The target is a bacterial Activator of Hsp90 ATPase 1 family protein.

Target sequence: MTDKFNAAARKGRVIIEGDHATIIFERLLHHAPELVWNAITNPEELKEWLMCSSAKIDGRTGGSVDMVSGPAQFHATGKILTWDPPRVYEHEWKVAAVPHMPNGEEAIFRYELAPQGEDTLLTVTYRRLTAQTARGFAPGTHVLLDRLEAQLDDAPLPGWMPRFEELIALYPAWSN

Starting minibinder: MSLGYEKLSPERKKELKDLLKEYKEYLIEKEGLKDDVDVGDILYYAGMTAEMKIEFIKNFLKKQ

In silico complex, binder last:
């Protein structure tokens, strides 16, 4: 499993602009866009790769998302800004203030699915993150996207912690 | 601090605090981390609970 993924080639880019940041991942997935779309929007799929214990998605432009996801169980809500299946899914990602995140977070998550033959080029863009949040989200999201690929491949999903330990060196001092 | 922190025993809370300090010192010395960064917050942003932070840091430092 881990030898199947070239971790350096799969590394996300972190772009810091003042107090905010954008994270960008590009993944060539060997599956049709419709299958990838289902994996990123269907609560039953999200339960597994995104570790999403609760997902309510009103799938339409102007609809809403309300989800609890990842090992830390972030509770995020927001408006769906673009719902264009199977090509574009973009939504707000708003987390209310908690002790580790005293000002909350108000970001925008975007997924773009471009067909490439029988494959899909998935571009994941998390923008308007605070710079500190992005430093953690970058390696964490890398793990979750590796889990997405394994799920699409019908392969065992990497455990979150072991995979994080394998890839964290790619994000030194959690890169600028 | 993070999910599960308040449920840690006083001994585990102290262990986490000590591990975070040691990990931050490693990052400053070996990776150029600015010393004004809250490493515990960044590990939380990566997705870690309090127990996950303890496990990760112990494993990381052992391998160094």
């Amino acid at each position: 499993m881990t030898d199947k993924f070239n971790a350096a080639a799969r590394k996300g880019r972190v772009i810091i602009e003042g107090d905010h940041a954008t994270i960008i991942f590009e993944r060539l997935l060997h599956h049709a866009p419709e299958l990838v779309w289902n994996a990123i929007t269907n609560p039953e799929e999200l339960k597994e790769w995104l570790m999403c214990s609760s997902a309510k998605i009103d799938g339409r432009t102007g609809g809403s998302v309300d989800m609890v996801s990842g090992p830390a169980q972030f509770h995020a809500t927001g408006k769906i800004l673009t719902w264009d299946p199977p090509r574009v899914y973009e939504h707000e990602w708003k987390v209310a203030a908690v002790p580790h995140m005293p000002n909350g977070e108000e970001a925008i998550f975007r997924y773009e699915l471009a067909p490439q033959g029988e494959d899909t080029l998935l571009t994941v863009t998390y923008r308007r993150l605070t710079a500190q949040t992005a430093r953690g989200f970058a390696p964490g999201t890398h793990v979750l996207l590796d889990r997405l690929e394994a799920q699409l491949d019908d392969a065992p999903l990497p455990g979150w912690m072991p995979r994080f330990e394998e890839l964290i060196a790619l994000y030194p001092a959690w890169s600028n | 601090m993070s999910l599960g922190y308040e449920k840690l025993s006083p001994e585990r809370k102290k262990e986490l605090k000590d591990l975070l300090k040691e990990y931050k010192e490693y990052l400053i010395e070996k990776e150029g981390l600015k010393d004004d960064v809250d490493v515990g917050d960044i590990l939380y942003y990566a997705g870690m609970t309090a127990e996950m932070k303890i496990e990760f840091i112990k494993n990381f430092l052992k391998k160094q």

Every structure and binding outcome here is computed, not measured.

The Tyr44→Val/Met52→Glu design's affinity is estimated to be far below that of the starting binder, our reference, and no reliable pose emerges. In the reference, Tyr44 in binder helix 2 rests against the target's Ala72, Phe74 and His100, while Met52 in helix 3 lies on its Pro71, Trp160 and Met161. Valine has less reach, and glutamate brings charge to a greasy patch, so either could be responsible.

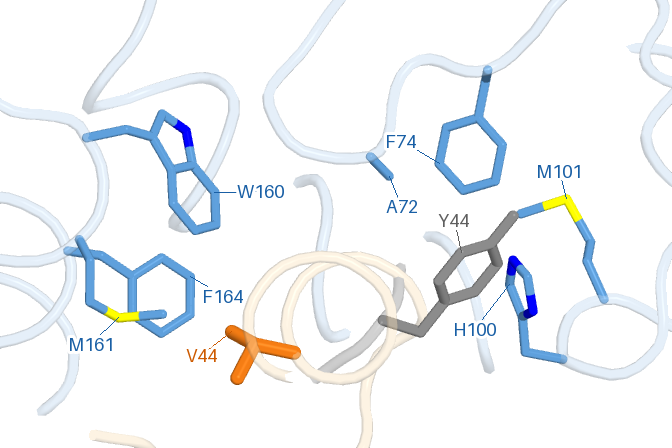
Tyr44→Val near target Ala72, Phe74 and His100, with the old side chain gray, the new one orange and target residues blue. Here and below, any dashes link polar atoms that lie close in one sampled model; some don't hold up in repeat predictions, and the text doesn't count them.

The predicted grip of the Ala46→Met design loosens sharply, leaving no dependable pose. Ala46, in binder helix 2, sits against the target's Gly136 and Phe164. A methyl group fits close to a target helix, and there is probably no room for methionine.

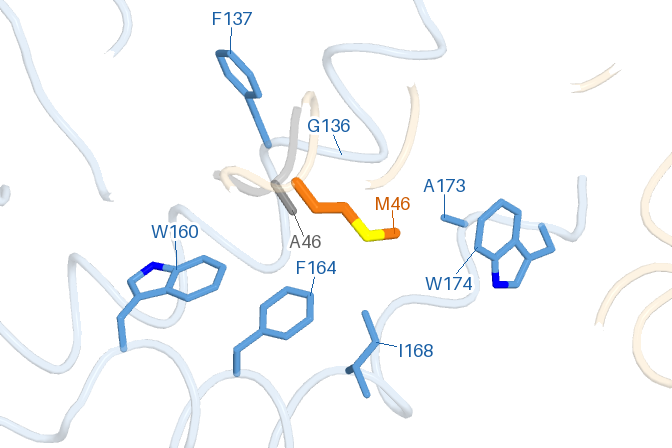
Ala46→Met with target Gly136, Phe137, Trp160 and Phe164.

If the binder takes on Met1→Lys/Tyr44→Trp, its engagement is expected to be badly impaired. Met1's backbone hydrogen bond to target His100 gives way to a glancing contact, and Trp44 trades the target's Ala72 for Met101. Binder Asp41 and Tyr45 also lose their hydrogen bonds to His100. A disturbed hold on that loop may explain the result, though the substitutions cannot be separated.

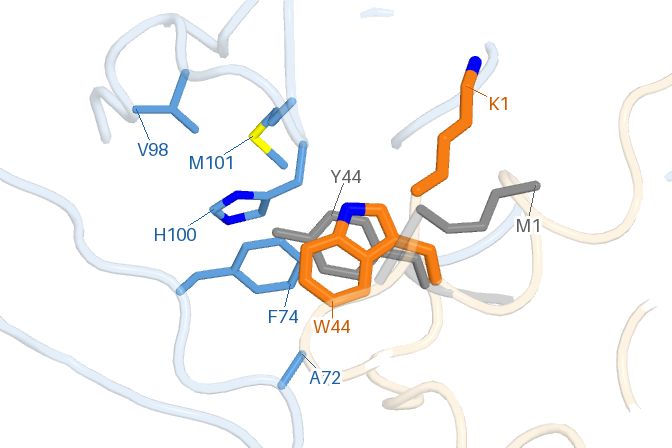
Tyr44→Trp/Met1→Lys with target Ala72, Phe74, His100 and Met101.

Under Leu33→Tyr/Tyr45→Ala, modelled affinity moves downward. Tyr45, in binder helix 2, hydrogen-bonds to the target's His100 backbone and touches Met101, Gln132, Thr133, Gly136 and Phe137; alanine keeps only Thr133. Tyr33, in a binder loop, gains target Trp174 where leucine had no steady partner. My guess is that losing the ring at 45 outweighs that gain.

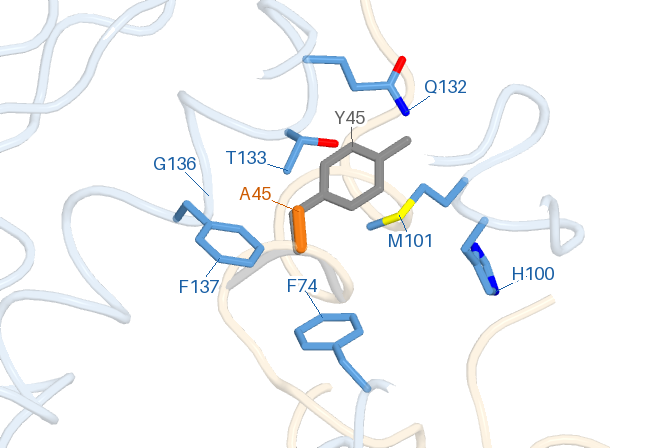
Tyr45→Ala with target His100, Met101, Thr133 and Phe137.

For Leu43→Met/Met48→Leu, the estimated affinity is higher than the reference's. Leu43 in helix 2 had no consistent contact, but the longer, flexible methionine reaches target Trp174. Leu48, in the following loop, keeps methionine's hydrophobic partners, target Trp160, Met161 and Phe164. Binder Tyr23 and Ala46 also pick up Trp174, while Lys53 loses its hydrogen bond to target His100. Better coverage of Trp174 is a plausible cause, although neither substitution is tested alone. This design becomes the reference.

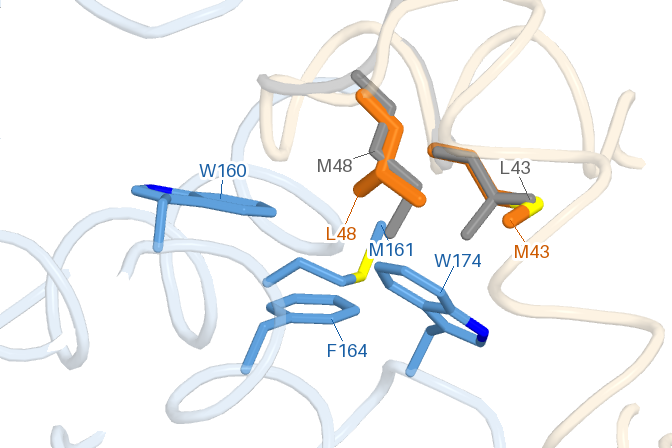
Met48→Leu/Leu43→Met with target Trp160, Met161, Phe164 and Trp174.

With Leu27→Arg/Asp41→Glu, the computed grip loosens drastically, and the binder cannot be placed with confidence. Leu27 in helix 1 grazes target Ala173 and Trp174, and Asp41 in helix 2 hydrogen-bonds to target His100. Arginine may be unwelcome beside that nonpolar patch, or glutamate's extra carbon may misplace the acid.

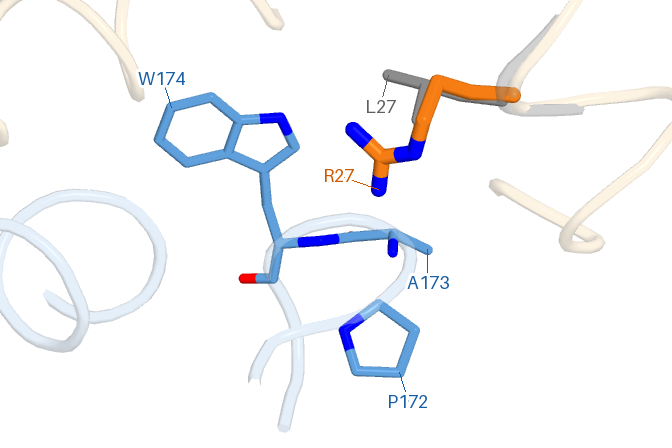
Leu27→Arg, overlaid on the reference pose, with target Pro172, Ala173 and Trp174.

Should the binder take on Asp41→Gln, the model expects severely impaired engagement. Gln41 bonds to the backbone of target His100, and binder Tyr44 gains a bond to that residue, but Ser2 and Tyr45 lose theirs. Aspartate's short reach, its charge or both seem to suit this loop better.

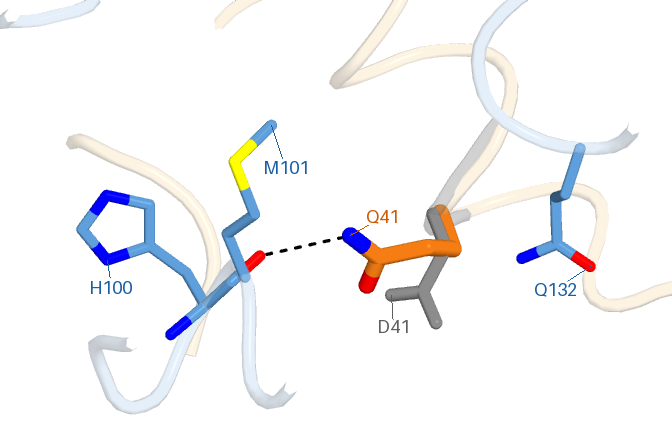
Asp41→Gln with target His100, Met101 and Gln132.

Under Gly40→Thr, predicted affinity falls steeply. Either residue at this helix 2 position only brushes target His100. The losses lie elsewhere: binder Tyr23's hydrogen bond to target Trp174, and Glu31's contacts with target Pro172 and Ala173. Perhaps the branched side chain alters how the binder's helices sit together.

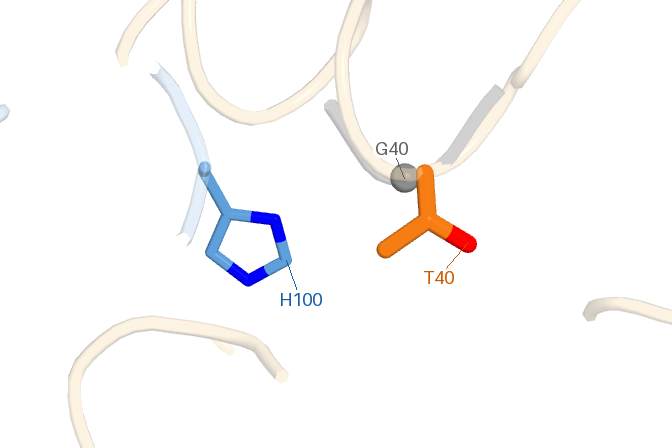
Gly40→Thr beside target His100.

The Leu33→Ala design is estimated to bind far more weakly than the reference, with no trustworthy pose. Leu33 now lies against target Ala173. One small contact hardly explains so large a loss, so a bulky residue may also support this binder loop.

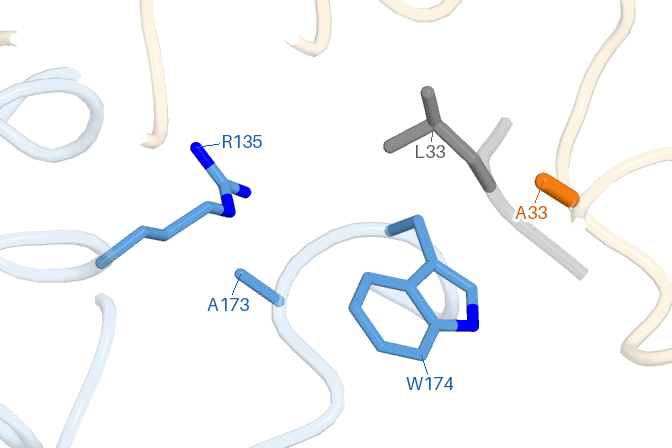
Leu33→Ala with target Arg135, Ala173 and Trp174.

The modelled grip of Asp35→Glu/Val37→Ile slackens greatly. Both positions are in the loop before binder helix 2. Neither acid at 35 holds a steady target contact, and Ile37 settles against target Arg135, which valine only skimmed. The contacts do not explain this outcome.

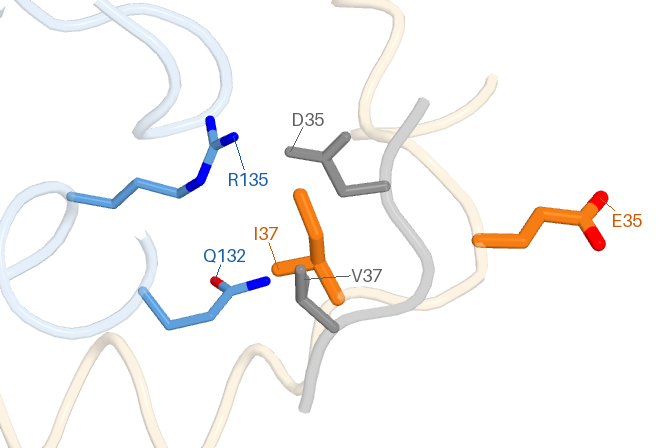
Val37→Ile/Asp35→Glu with target Gln132 and Arg135.

If the binder adopts Tyr44→Arg/Tyr45→His, its predicted engagement is heavily impaired, and no convincing pose remains. The two tyrosines cover a largely nonpolar stretch of the target, including Phe74, Met101 and Phe137. A charged chain and a smaller polar ring are probably poor replacements, though their separate effects are unknown.

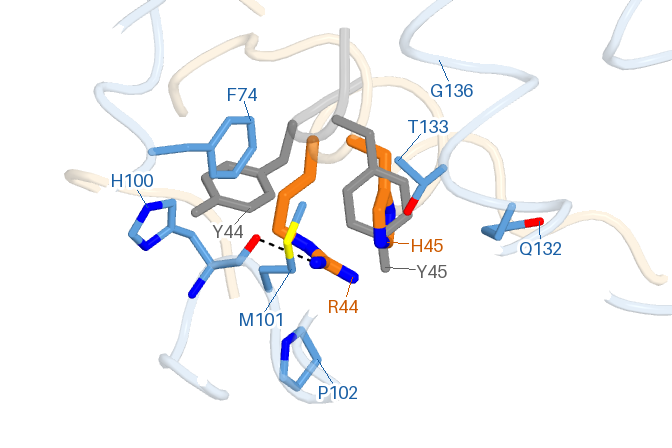
Tyr45→His/Tyr44→Arg with target Phe74, His100, Met101 and Thr133.

Under Tyr45→Leu, computed affinity stays about where it is, and the reference is kept. Leucine gives up the hydrogen bond to target His100 but retains Gln132, Thr133 and Phe137 and adds Phe74. The binder gains backbone hydrogen bonds at Asp38 and Ala46 and sheds some packing on target Trp160 and Phe164. Hydrophobic bulk at 45 apparently matters more than the hydroxyl.

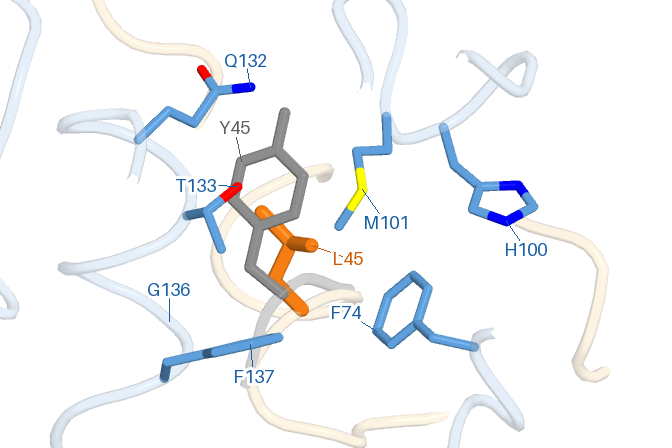
Tyr45→Leu with target Phe74, Gln132, Thr133 and Phe137.

The affinity of Met1→Gln is estimated to be lower than the reference's. At the binder's N-terminus, Met1 leans on target His100 and bonds to it through the backbone, whereas glutamine merely grazes target Pro71. Methionine's nonpolar side chain may help hold the tail in place.

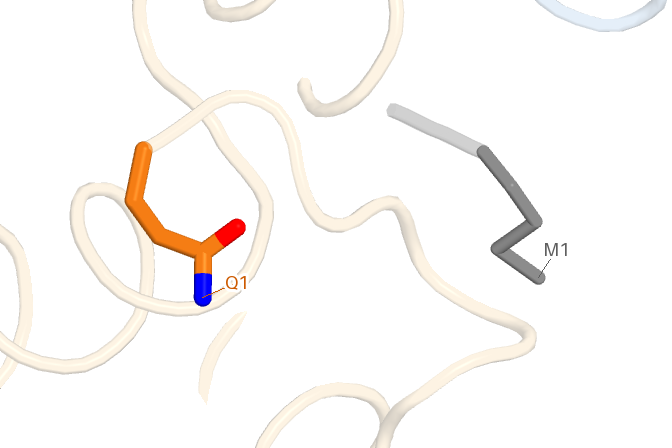
Met1→Gln, with the old binder overlaid on the new pose and no target residue near enough to draw.

The predicted grip of Tyr45→Trp tightens. Tryptophan keeps the target's Met101, Thr133 and Phe137 and adds Phe74, Trp93, Val95, Gly104 and Glu105. The larger ring seems to fill a mostly hydrophobic pocket that tyrosine only partly occupies, more than repaying the lost hydrogen bond to target His100. Binder Asp41 and Tyr44 gain target Met101, and Glu6 bonds to His100 as Met1 and Ser2 let go of it. This is the new reference.

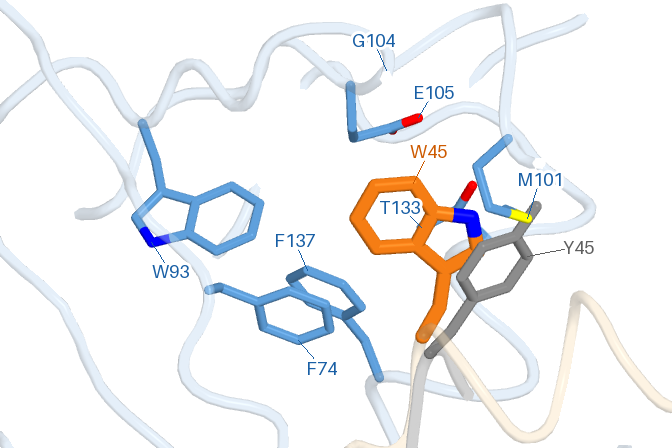
Tyr45→Trp with target Phe74, Trp93, Met101 and Phe137.

If the binder takes on Glu6→Ala/Met52→Pro, engagement is expected to suffer greatly. Ala6, in the N-terminal loop, loses glutamate's bond to target His100, and Pro52 loses target Pro71, Trp160 and Met161. The whole pose shifts. Proline may also distort helix 3, but either substitution could contribute.

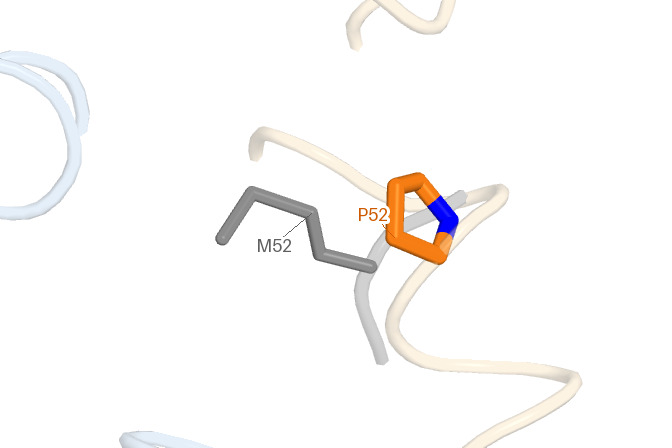
Met52→Pro, with the old binder overlaid on the new pose and no target residue within drawing range.

Under Glu55→Asp/Phe56→Arg, modelled affinity drops a long way, and the pose becomes uncertain. In binder helix 3, Glu55 has only a slight contact with target Met161, while Phe56 lies across the target's Met161, Phe164, Glu165 and Ile168. That makes the lost ring the likelier culprit.

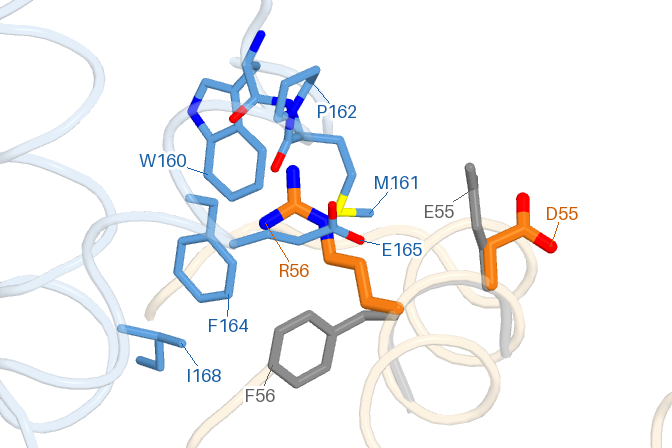
Phe56→Arg/Glu55→Asp, overlaid on the reference pose, with target Met161, Phe164, Glu165 and Ile168.

The Asp41→Lys/Trp45→Tyr design's estimated affinity is far below the reference's, and it docks differently. Lys41 loses target Met101, and Tyr45 leaves the pocket for target Arg135 and Ile168. Tyrosine occupied that site in earlier references, so I suspect the charge reversal at 41, though it is not isolated here.

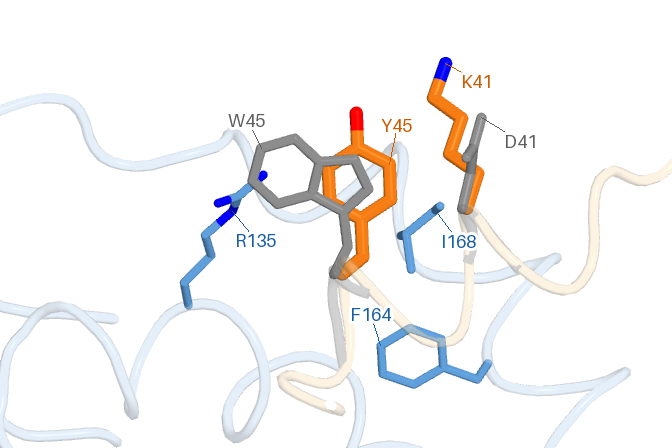
Trp45→Tyr/Asp41→Lys, with the old binder overlaid on the new pose, near target Arg135, Phe164 and Ile168.

With Phe56→Arg alone, the predicted grip loosens severely, again without a credible pose. This substitution therefore does ample damage without Glu55→Asp. Arginine could in principle pair with target Glu165, but the surrounding Met161, Phe164 and Ile168 appear to need a nonpolar partner.

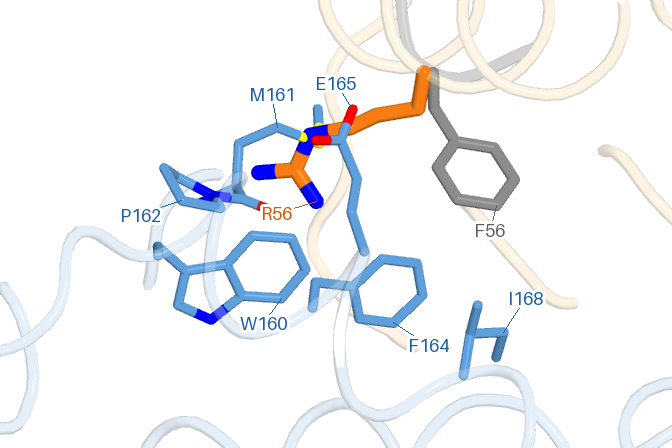
Phe56→Arg, overlaid on the reference pose, with target Met161, Phe164, Glu165 and Ile168.

The best design overall carries Leu43→Met/Tyr45→Trp/Met48→Leu. It is predicted to bind far better than the starting binder, with a confidently modelled interface.

Final sequence: MSLGYEKLSPERKKELKDLLKEYKEYLIEKEGLKDDVDVGDIMYWAGLTAEMKIEFIKNFLKKQ

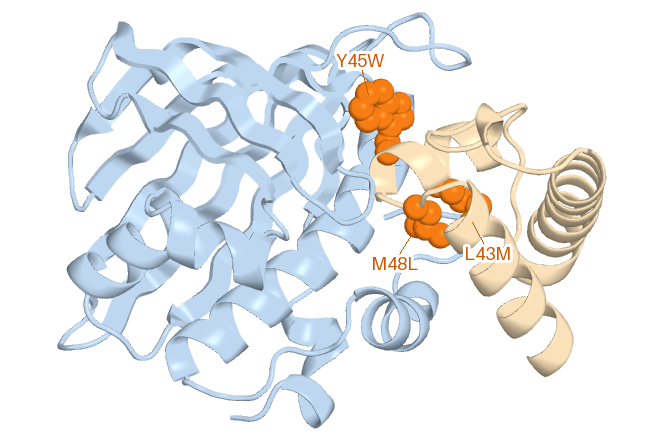
The final complex, with the target pale blue, the binder pale orange and side chains that differ from the start as orange spheres.

For this target, the predictions favor a hydrophobic interface centered on binder helix 2. Position 45 needs nonpolar bulk, with tryptophan the best tried, for the pocket lined by target Phe74, Trp93, Val95, Met101 and Phe137. Beside it, they favor a small Ala46 against target Gly136, and Phe56 on the target's Met161, Phe164 and Ile168. Met43 on target Trp174 and Leu48 on Trp160 and Phe164 are favored as a pair. Tyr44 and Met52 also look worth keeping, although they were only changed alongside other residues.

Around the edges, the models prefer Met1, Gly40 and Asp41 near the target's His100 loop, and Leu33 by its Ala173. They argue against enlarging binder positions 40 or 46, trimming 33 to alanine, replacing Asp41, or putting charge on the target's hydrophobic patches.